# Designing a minibinder against 6-phosphogluconolactonase

The target was 6-phosphogluconolactonase from Pelagibacteraceae bacterium TMED247.

Target sequence: MIYKNMKIIRKSTEKLLIDSFVRAFKKKAKKKEAEKKRLSFVLTGGPSPIKLYRELSKIELNWKNIDFFWGDERFVSKNSIHSNYNMAMKEFLRFIKIKKKQIYSLNTINISPKSSSKMYERKIKEYFKSNKMKFDIFLLGMGDDGHIASIFPKDLQSTSKDVTRLVSRDDFKRITINIKVINNSRDIYLWLNTLKKTKIYNSLKNIKKSKIPVNYLKKKNTTIFCIK

Starting binder sequence: MIDFDDEQLDDLELAFFMLMIDSDDDDDDDEDDDAYYAALKAFIATAGDENLERFRKKMAKIRRARGKAKRSARRKRMIDDIVEEVEERRGR

Predicted starting complex, target first:
Amino acid sequence: MIYKNMKIIRKSTEKLLIDSFVRAFKKKAKKKEAEKKRLSFVLTGGPSPIKLYRELSKIELNWKNIDFFWGDERFVSKNSIHSNYNMAMKEFLRFIKIKKKQIYSLNTINISPKSSSKMYERKIKEYFKSNKMKFDIFLLGMGDDGHIASIFPKDLQSTSKDVTRLVSRDDFKRITINIKVINNSRDIYLWLNTLKKTKIYNSLKNIKKSKIPVNYLKKKNTTIFCIK
Amino acid sequence: MIDFDDEQLDDLELAFFMLMIDSDDDDDDDEDDDAYYAALKAFIATAGDENLERFRKKMAKIRRARGKAKRSARRKRMIDDIVEEVEERRGR
């Protein structure tokens, strides 16, 4: 068995990094369309993907063949400035030609956080029609502590086998897709769009993975987009 | 008159976009549609003329881009009512 090393795309500017992401994304989207299959694209929040989302919204592509999910979400109103859904709608999804059914968002209104998590899990399982959830492209940012999605260092001891789980932080309750499902993805794209984030990743990558969530990413499936 | 900041206006633009979004013609109305409609109605009733005109321009752009999309009859009625109310406010 031959293990693949993690693929790393380094660019001198965010503009060039976005261009490389767009090329990779278009190639996979066109391949899925040629195979008469849909592409599942998992979105992330935070400030790091905003410029990427704006540039993606401008490319010419058959967007109706792409289904959109979130890797994590804050348990807040969809109109909140803290909502990952809200940001993605405002910066990206409202500018492309898609149908409502292509947007697989979380319900955070008139529902408990636990029930919201289970509802999202059911939505994902129904999409794949199996217990084996294999997203095509899973986009991730990274926090300064090495967290990905809403999987923080303290959450690495979790034994949850569910697709999604509830995570409580001082600021928000959050619903996250669990690491096993993230790692089952065809492609994991780690977006490190600044020199600062790239340096933080480099400082963390050799630390024992039991302490650092980003180090749990499956190397053969992961491409790092970073600044040099 | 209520002064709406840019983020609030962007939320209202998104609410209108969600009513306009292309969907299957099966019945997929939900509580989100009612919330979008209520927010838009409240805005139109209370916004100053400058903010109403800013919203009208955004609404017109969405309508040009999405006017022929499939949507439920209920959403069509909500959209028509919102458009009519904006135009009635402009004529006052």

Nothing was measured at the bench: every structure and effect described here was predicted by computer.

## Binder helices 1 and 3

Introducing Glu7 to Asn, Ala65 to Ile and Arg66 to Gln into the binder increased its predicted affinity. Ala65 had made no lasting contact, whereas the larger Ile reached from helix 3 to the target's Phe95, Ile96 and Lys97. Gln66 kept Arg's hydrogen bond to the target's Ile96 backbone, lost the one to Arg94 and bonded to Lys97 through its own backbone. Asn7, like Glu, only grazed the target. The added hydrophobic contact plausibly helped, though no change was tested alone. This mutant became the parent sequence.

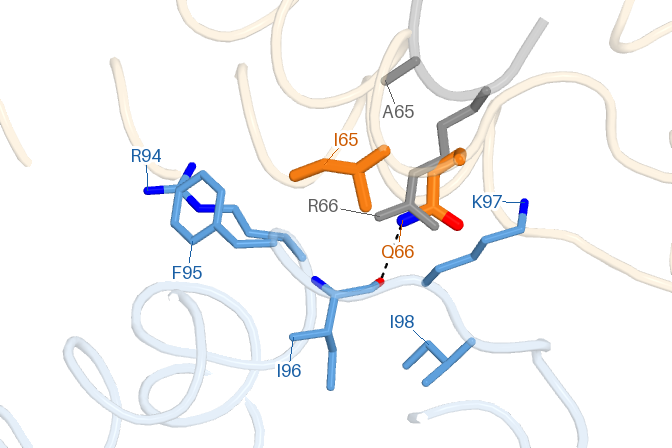
Arg66 to Gln and Ala65 to Ile near the target's Arg94 to Ile98, with old side chains gray, new ones orange and target residues blue. Each close-up shows one of several predicted models, with close polar atoms joined by dashes; a bond that most other predictions lack is treated as absent in the text.

Modelling Asp11 to Asn with Leu14 to Val suggested better binding. In helix 1, Asn11 traded a salt bridge with the target's Lys90 for hydrogen bonds to Asn86 and the Asn79 backbone; an amide can donate such bonds as well as accept them. Val14 touched the target's Lys90 as well as Met89, which Leu had already reached. The binder's Asn7 also bonded to the Asn79 backbone. Both changes joined the parent sequence.

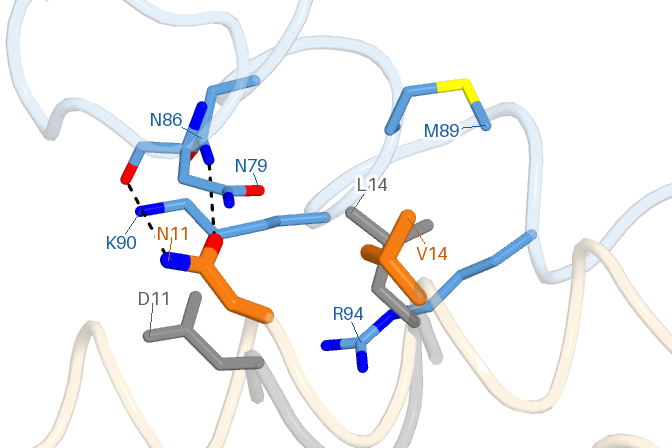
Leu14 to Val and Asp11 to Asn beside the target's Asn79, Asn86, Met89 and Lys90.

Carrying Phe17 to His, Ile65 to Thr and Gln66 to Asn, the binder was predicted to interact more weakly than the parent sequence. Phe17 had rested on the target's Met89, Leu93, Arg94 and Ile98; the smaller, more polar His reached only Arg94. Thr65 left the target's Phe95 and Ile96, and the shorter Asn66 lost Gln's hydrogen bonds. Any of these losses could have mattered, and none of the changes was kept.

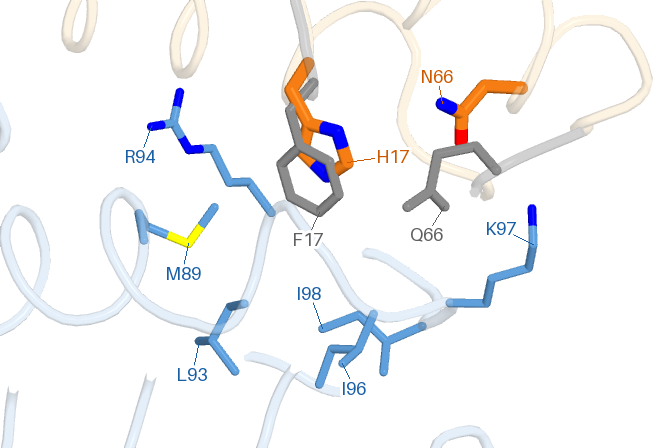
Phe17 to His and Gln66 to Asn with the target's Met89, Leu93, Arg94 and Ile96.

The mutant with Lys61 to Ser and Arg75 to Ala showed a large predicted loss of affinity and was dropped. It could not be placed reliably on the target. The binder's Lys61 had lain against the target's Phe95, a contact Ser is probably too short to make. Removing Arg75 of helix 4 from beside the target's like-charged Lys100 evidently did not compensate.

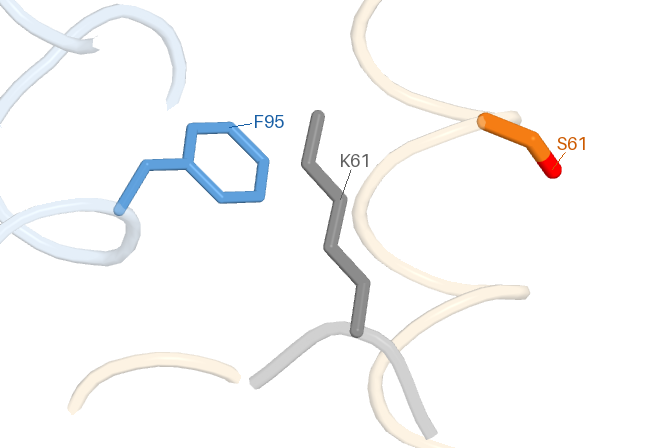
Lys61 to Ser near the target's Phe95, with the mutant overlaid on the parent's pose.

The binding prediction for Phe17 to Tyr with Asp24 to Glu was a loss, so the parent sequence stood. Tyr17 gained a hydrogen bond to the target's Leu93 backbone but gave up Ile98, perhaps because a hydroxyl suits that greasy spot poorly. In the binder's loop, Glu24 kept Asp's salt bridge to the target's Lys99 but lost Lys101.

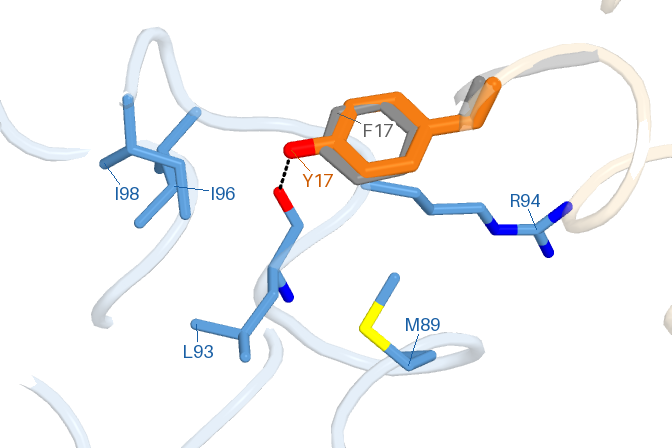
Phe17 to Tyr among the target's Met89, Leu93, Arg94 and Ile98.

## Around the target's Asn79 and Lys90

With Asn7 to Val and Val14 to Pro, predicted engagement with the target faded sharply, and the mutant was discarded. No trustworthy complex emerged. Val has no side-chain group to replace Asn7's hydrogen bonds with the target's Asn79 and Lys90. Proline, which lacks a backbone NH, may also have disrupted helix 1 where it met the target's Met89.

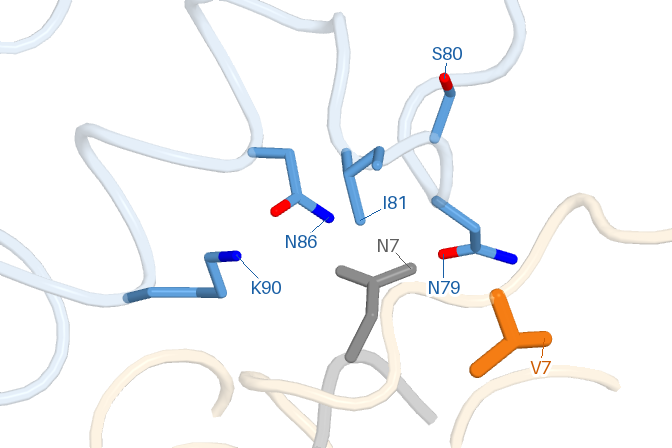
Asn7 to Val near the target's Asn79, Ile81 and Lys90, overlaid on the parent's pose.

Introducing Asp10 to Gly and Gly48 to Pro increased the predicted affinity. Gly10 surrendered Asp's salt bridge with the target's Arg94 and most of its contact with Lys90. However, the binder's Asn7 and Asn11 each gained a hydrogen bond to Lys90, and its Glu13 settled against Arg94. Removing the side chain may have let these neighbours fit better. Position 48 made no lasting contact either way, though proline might have stiffened its loop. Both changes entered the parent sequence.

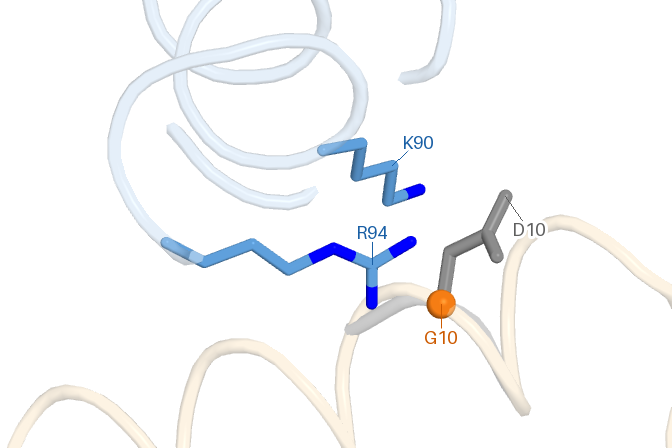
Asp10 to Gly beside the target's Lys90 and Arg94.

Modelling Asn7 to His with Gln66 to Trp suggested poorer binding, and neither was retained. His7 reproduced Asn's contacts with the target's Asn79, Ile81 and Lys90. Trp66 lay against the target's Ile96 and Lys97 without Gln's hydrogen bonds, while the binder's Phe17 lost Ile98. The bulky Trp was therefore the likelier cause.

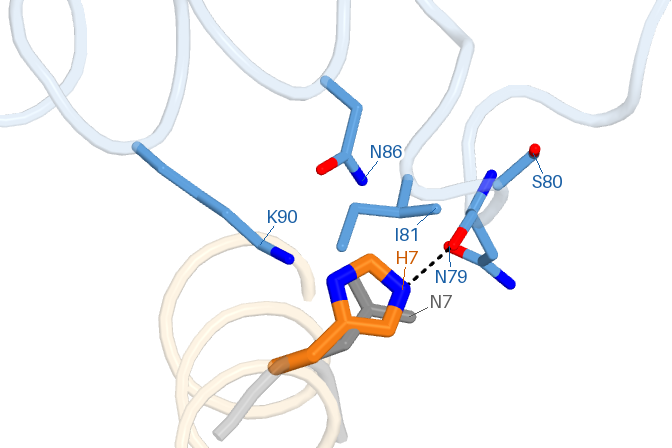
Asn7 to His near the target's Asn79, Ile81 and Lys90.

## The target's stretch from Met89 to Lys101

Carrying Phe17 to Met and Ile65 to Met, the binder formed a much weaker predicted interaction than the parent sequence, which was kept. Met17 touched only the target's Arg94, and Met65 held Phe95 but not Ile96. Hydrophobicity alone seemed insufficient: a flexible chain may fill these sites less well than a flat ring or a branched side chain.

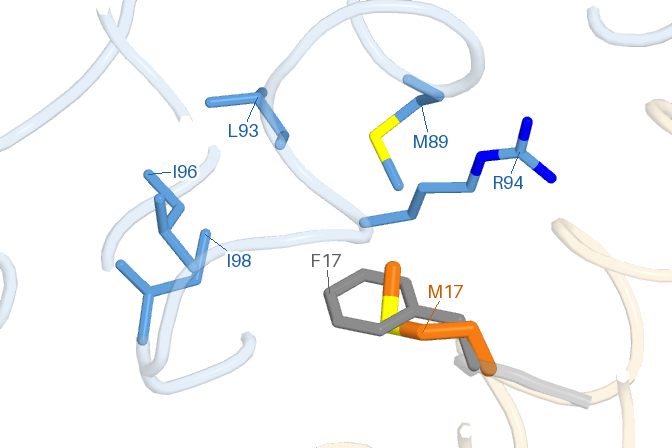
Phe17 to Met with the target's Met89, Leu93, Arg94 and Ile98.

The mutant with Asp22 to Lys and Ile62 to Ala gave a predicted affinity loss and was set aside. Lys22 preserved the backbone hydrogen bond to the target's Lys100, but lost the salt bridge to the target's Lys64 and put a positive charge beside Lys99. Repulsion was a reasonable explanation. Ile62 had only brushed the target's Arg94, though shortening it could have acted indirectly.

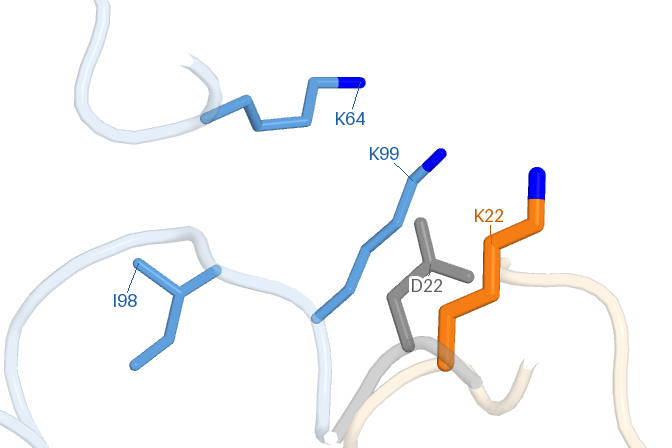
Asp22 to Lys near the target's Lys64, Ile98 and Lys99.

The binding prediction for Ile21 to Pro with Lys58 to Gly was a large loss, and the parent sequence remained. The binder's Ile21 had lain along the target's Ile98, Lys99 and Lys100, and its Lys58 against Phe95. Neither replacement held any lasting contact, so lost packing in both the loop and helix 3 probably contributed.

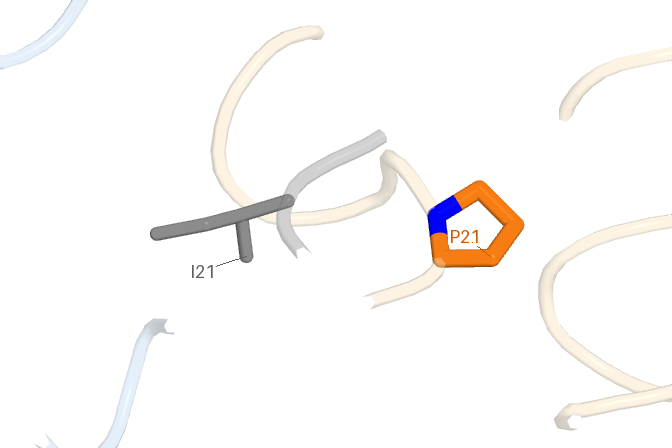
Ile21 to Pro, with the parent overlaid on the new pose and no target residue near enough to draw.

With Asn7 to Trp and Ile65 to Tyr, engagement with the target likely faded in the model, and both were rejected. Trp7 spread over the target's Asn79, Ser80 and Ile81 but lost Asn's side-chain hydrogen bonds. Tyr65 touched the target's Lys97 instead of Phe95 and Ile96. Larger rings apparently did not make up for the contacts they replaced.

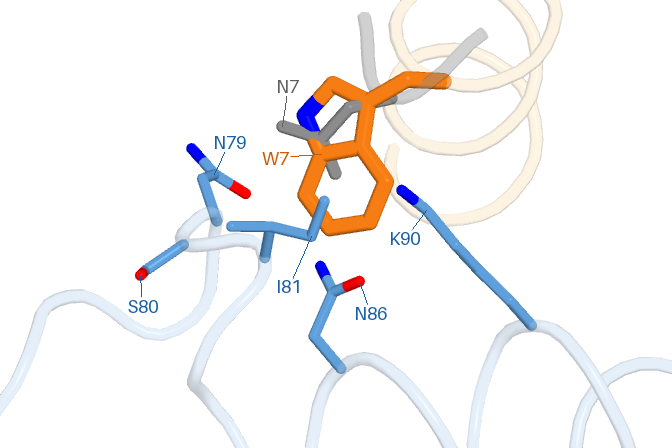
Asn7 to Trp beside the target's Asn79, Ser80, Ile81 and Lys90.

Introducing Asn7 to Phe and Lys61 to Gly greatly decreased the predicted affinity, and this mutant was abandoned. It had no dependable modelled position. Phe cannot supply Asn's side-chain hydrogen bonds, and Gly has no chain to lay on the target's Phe95. Both substitutions for Lys61 had now accompanied an uncertain complex, suggesting that it mattered, although neither came alone.

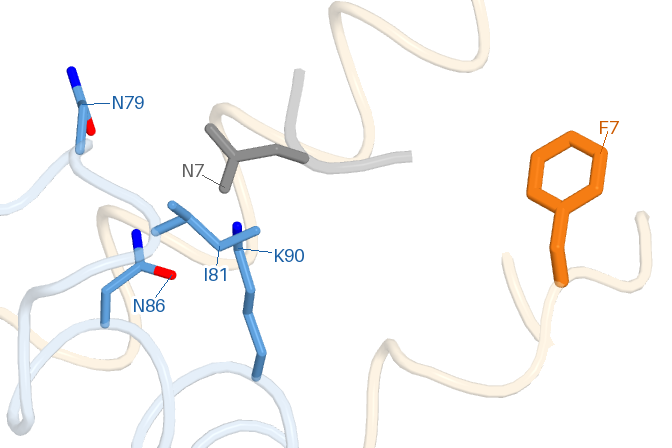
Asn7 to Phe near the target's Asn79, Ile81 and Lys90, overlaid on the parent's pose.

## The target's Arg94 and Phe95 and their neighbours

Modelling Ile62 to Lys with Ile65 to Met suggested poorer binding, leaving the parent sequence in place. Lys62 gained a hydrogen bond to the target's Arg94 backbone. However, Met65 only skimmed the target's Lys97, and the binder's Lys58 and Lys61 also left Phe95. Uncovering that ring probably outweighed the new bond.

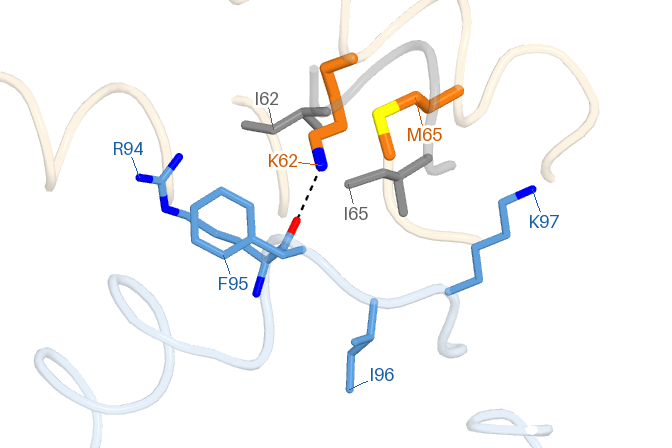
Ile65 to Met and Ile62 to Lys beside the target's Arg94, Phe95, Ile96 and Lys97.

Carrying Phe17 to Trp and Lys68 to Glu, the binder was predicted to interact far more weakly than the parent sequence, and neither change was adopted. Trp17 kept all of Phe's partners on the target, added Ile103 and bonded to the Arg94 backbone. Position 68 lost only a glancing contact with the target's Lys97. These contacts did not explain the drop, although crowding was possible, since the binder's Val14 lost Lys90 and its Met18 lost Met89.

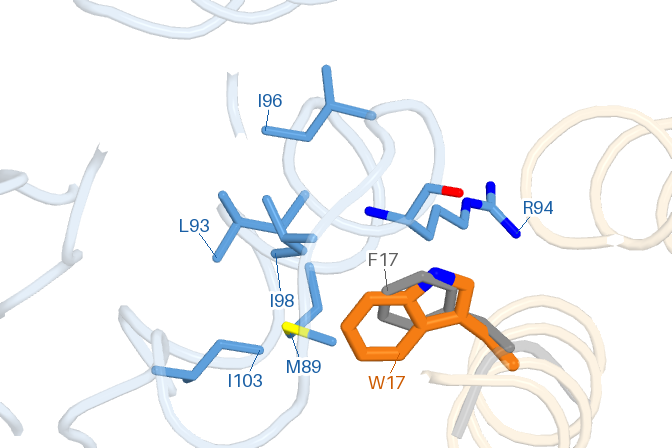
Phe17 to Trp among the target's Met89, Leu93, Arg94, Ile98 and Ile103.

The mutant with Asn7 to Lys and Ile65 to Ala suffered a large predicted affinity loss and was not pursued. Lys7 still touched the target's Ile81, but lost the side-chain hydrogen bonds to Asn79 and Lys90 and brought positive charge toward the latter. Ala65 kept the target's Phe95 but no longer reached Ile96. Both helices had thus given up contacts.

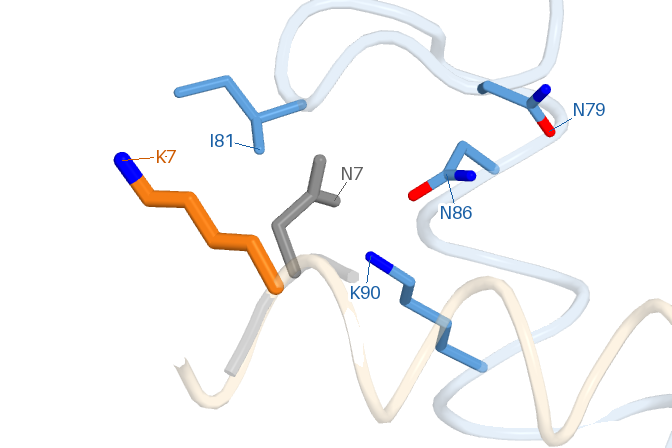
Asn7 to Lys near the target's Asn79, Ile81 and Lys90.

The binding prediction for Val14 to Glu with Lys58 to Tyr was a large loss, so the parent sequence was unchanged. Glu14 bonded to the target's Tyr85 and still touched Met89, but left Lys90. Tyr58 lay on the target's Arg94 and Phe95 and bonded to the Arg94 backbone. Elsewhere, the binder's Asn11, Met18 and Gln66 lost contacts. A charge against hydrophobic Met89 may have been costly, but the cause remained uncertain.

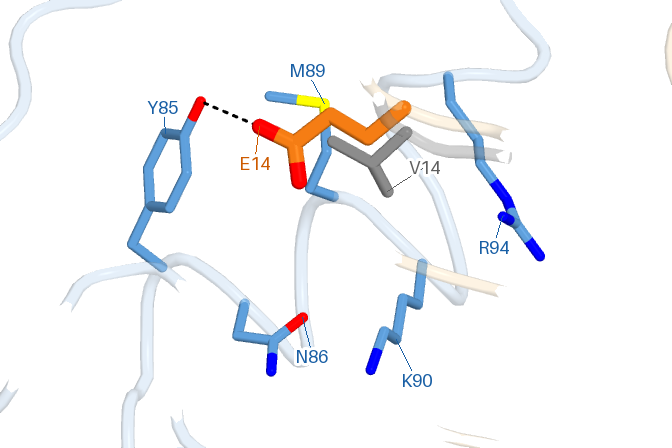
Val14 to Glu beside the target's Tyr85, Met89 and Lys90.

## What the target wants from a binder

The best design combined Glu7 to Asn, Asp10 to Gly, Asp11 to Asn, Leu14 to Val, Gly48 to Pro, Ala65 to Ile and Arg66 to Gln. It was predicted to bind far better than the starting binder, with a confidently modelled interface.

Final binder sequence: MIDFDDNQLGNLEVAFFMLMIDSDDDDDDDEDDDAYYAALKAFIATAPDENLERFRKKMAKIRRIQGKAKRSARRKRMIDDIVEEVEERRGR

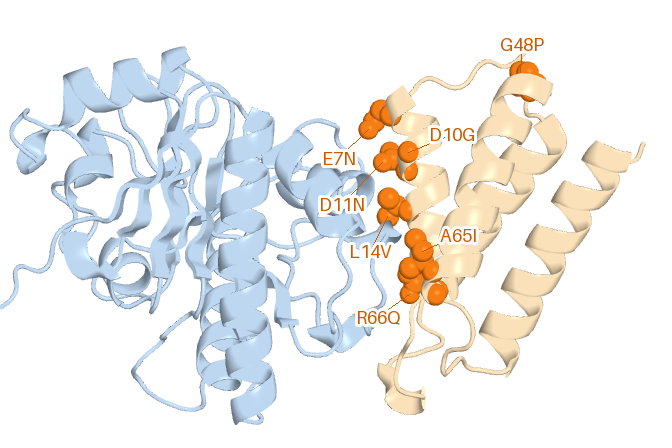
The whole final complex, with the target pale blue, the binder pale orange and side chains that differ from the start as orange spheres.

Because changes always came in groups, each preference is an inference. In binder helix 1, the predictions favored Asn at 7 and 11 for hydrogen bonding around the target's Asn79, Asn86 and Lys90, and compact Val at 14. They favored Phe at 17, over every alternative tried, for the target's Met89, Leu93, Arg94 and Ile98. In the following loop, they favored hydrophobic Ile21 and acidic Asp22 and Asp24 against a lysine-rich target surface. In helix 3, they favored the long chains of Lys58 and Lys61 and the branched Ile65 around the target's Phe95, with Gln66 bonding to the Ile96 backbone.

The predictions disfavored proline at binder positions 14 and 21, positive charge at 7 and 22, hydrophobic side chains at 7, and shortening the residues that covered the target's Phe95. Extra contacts from larger rings never came with better predicted binding, so a close fit appeared to matter more than size.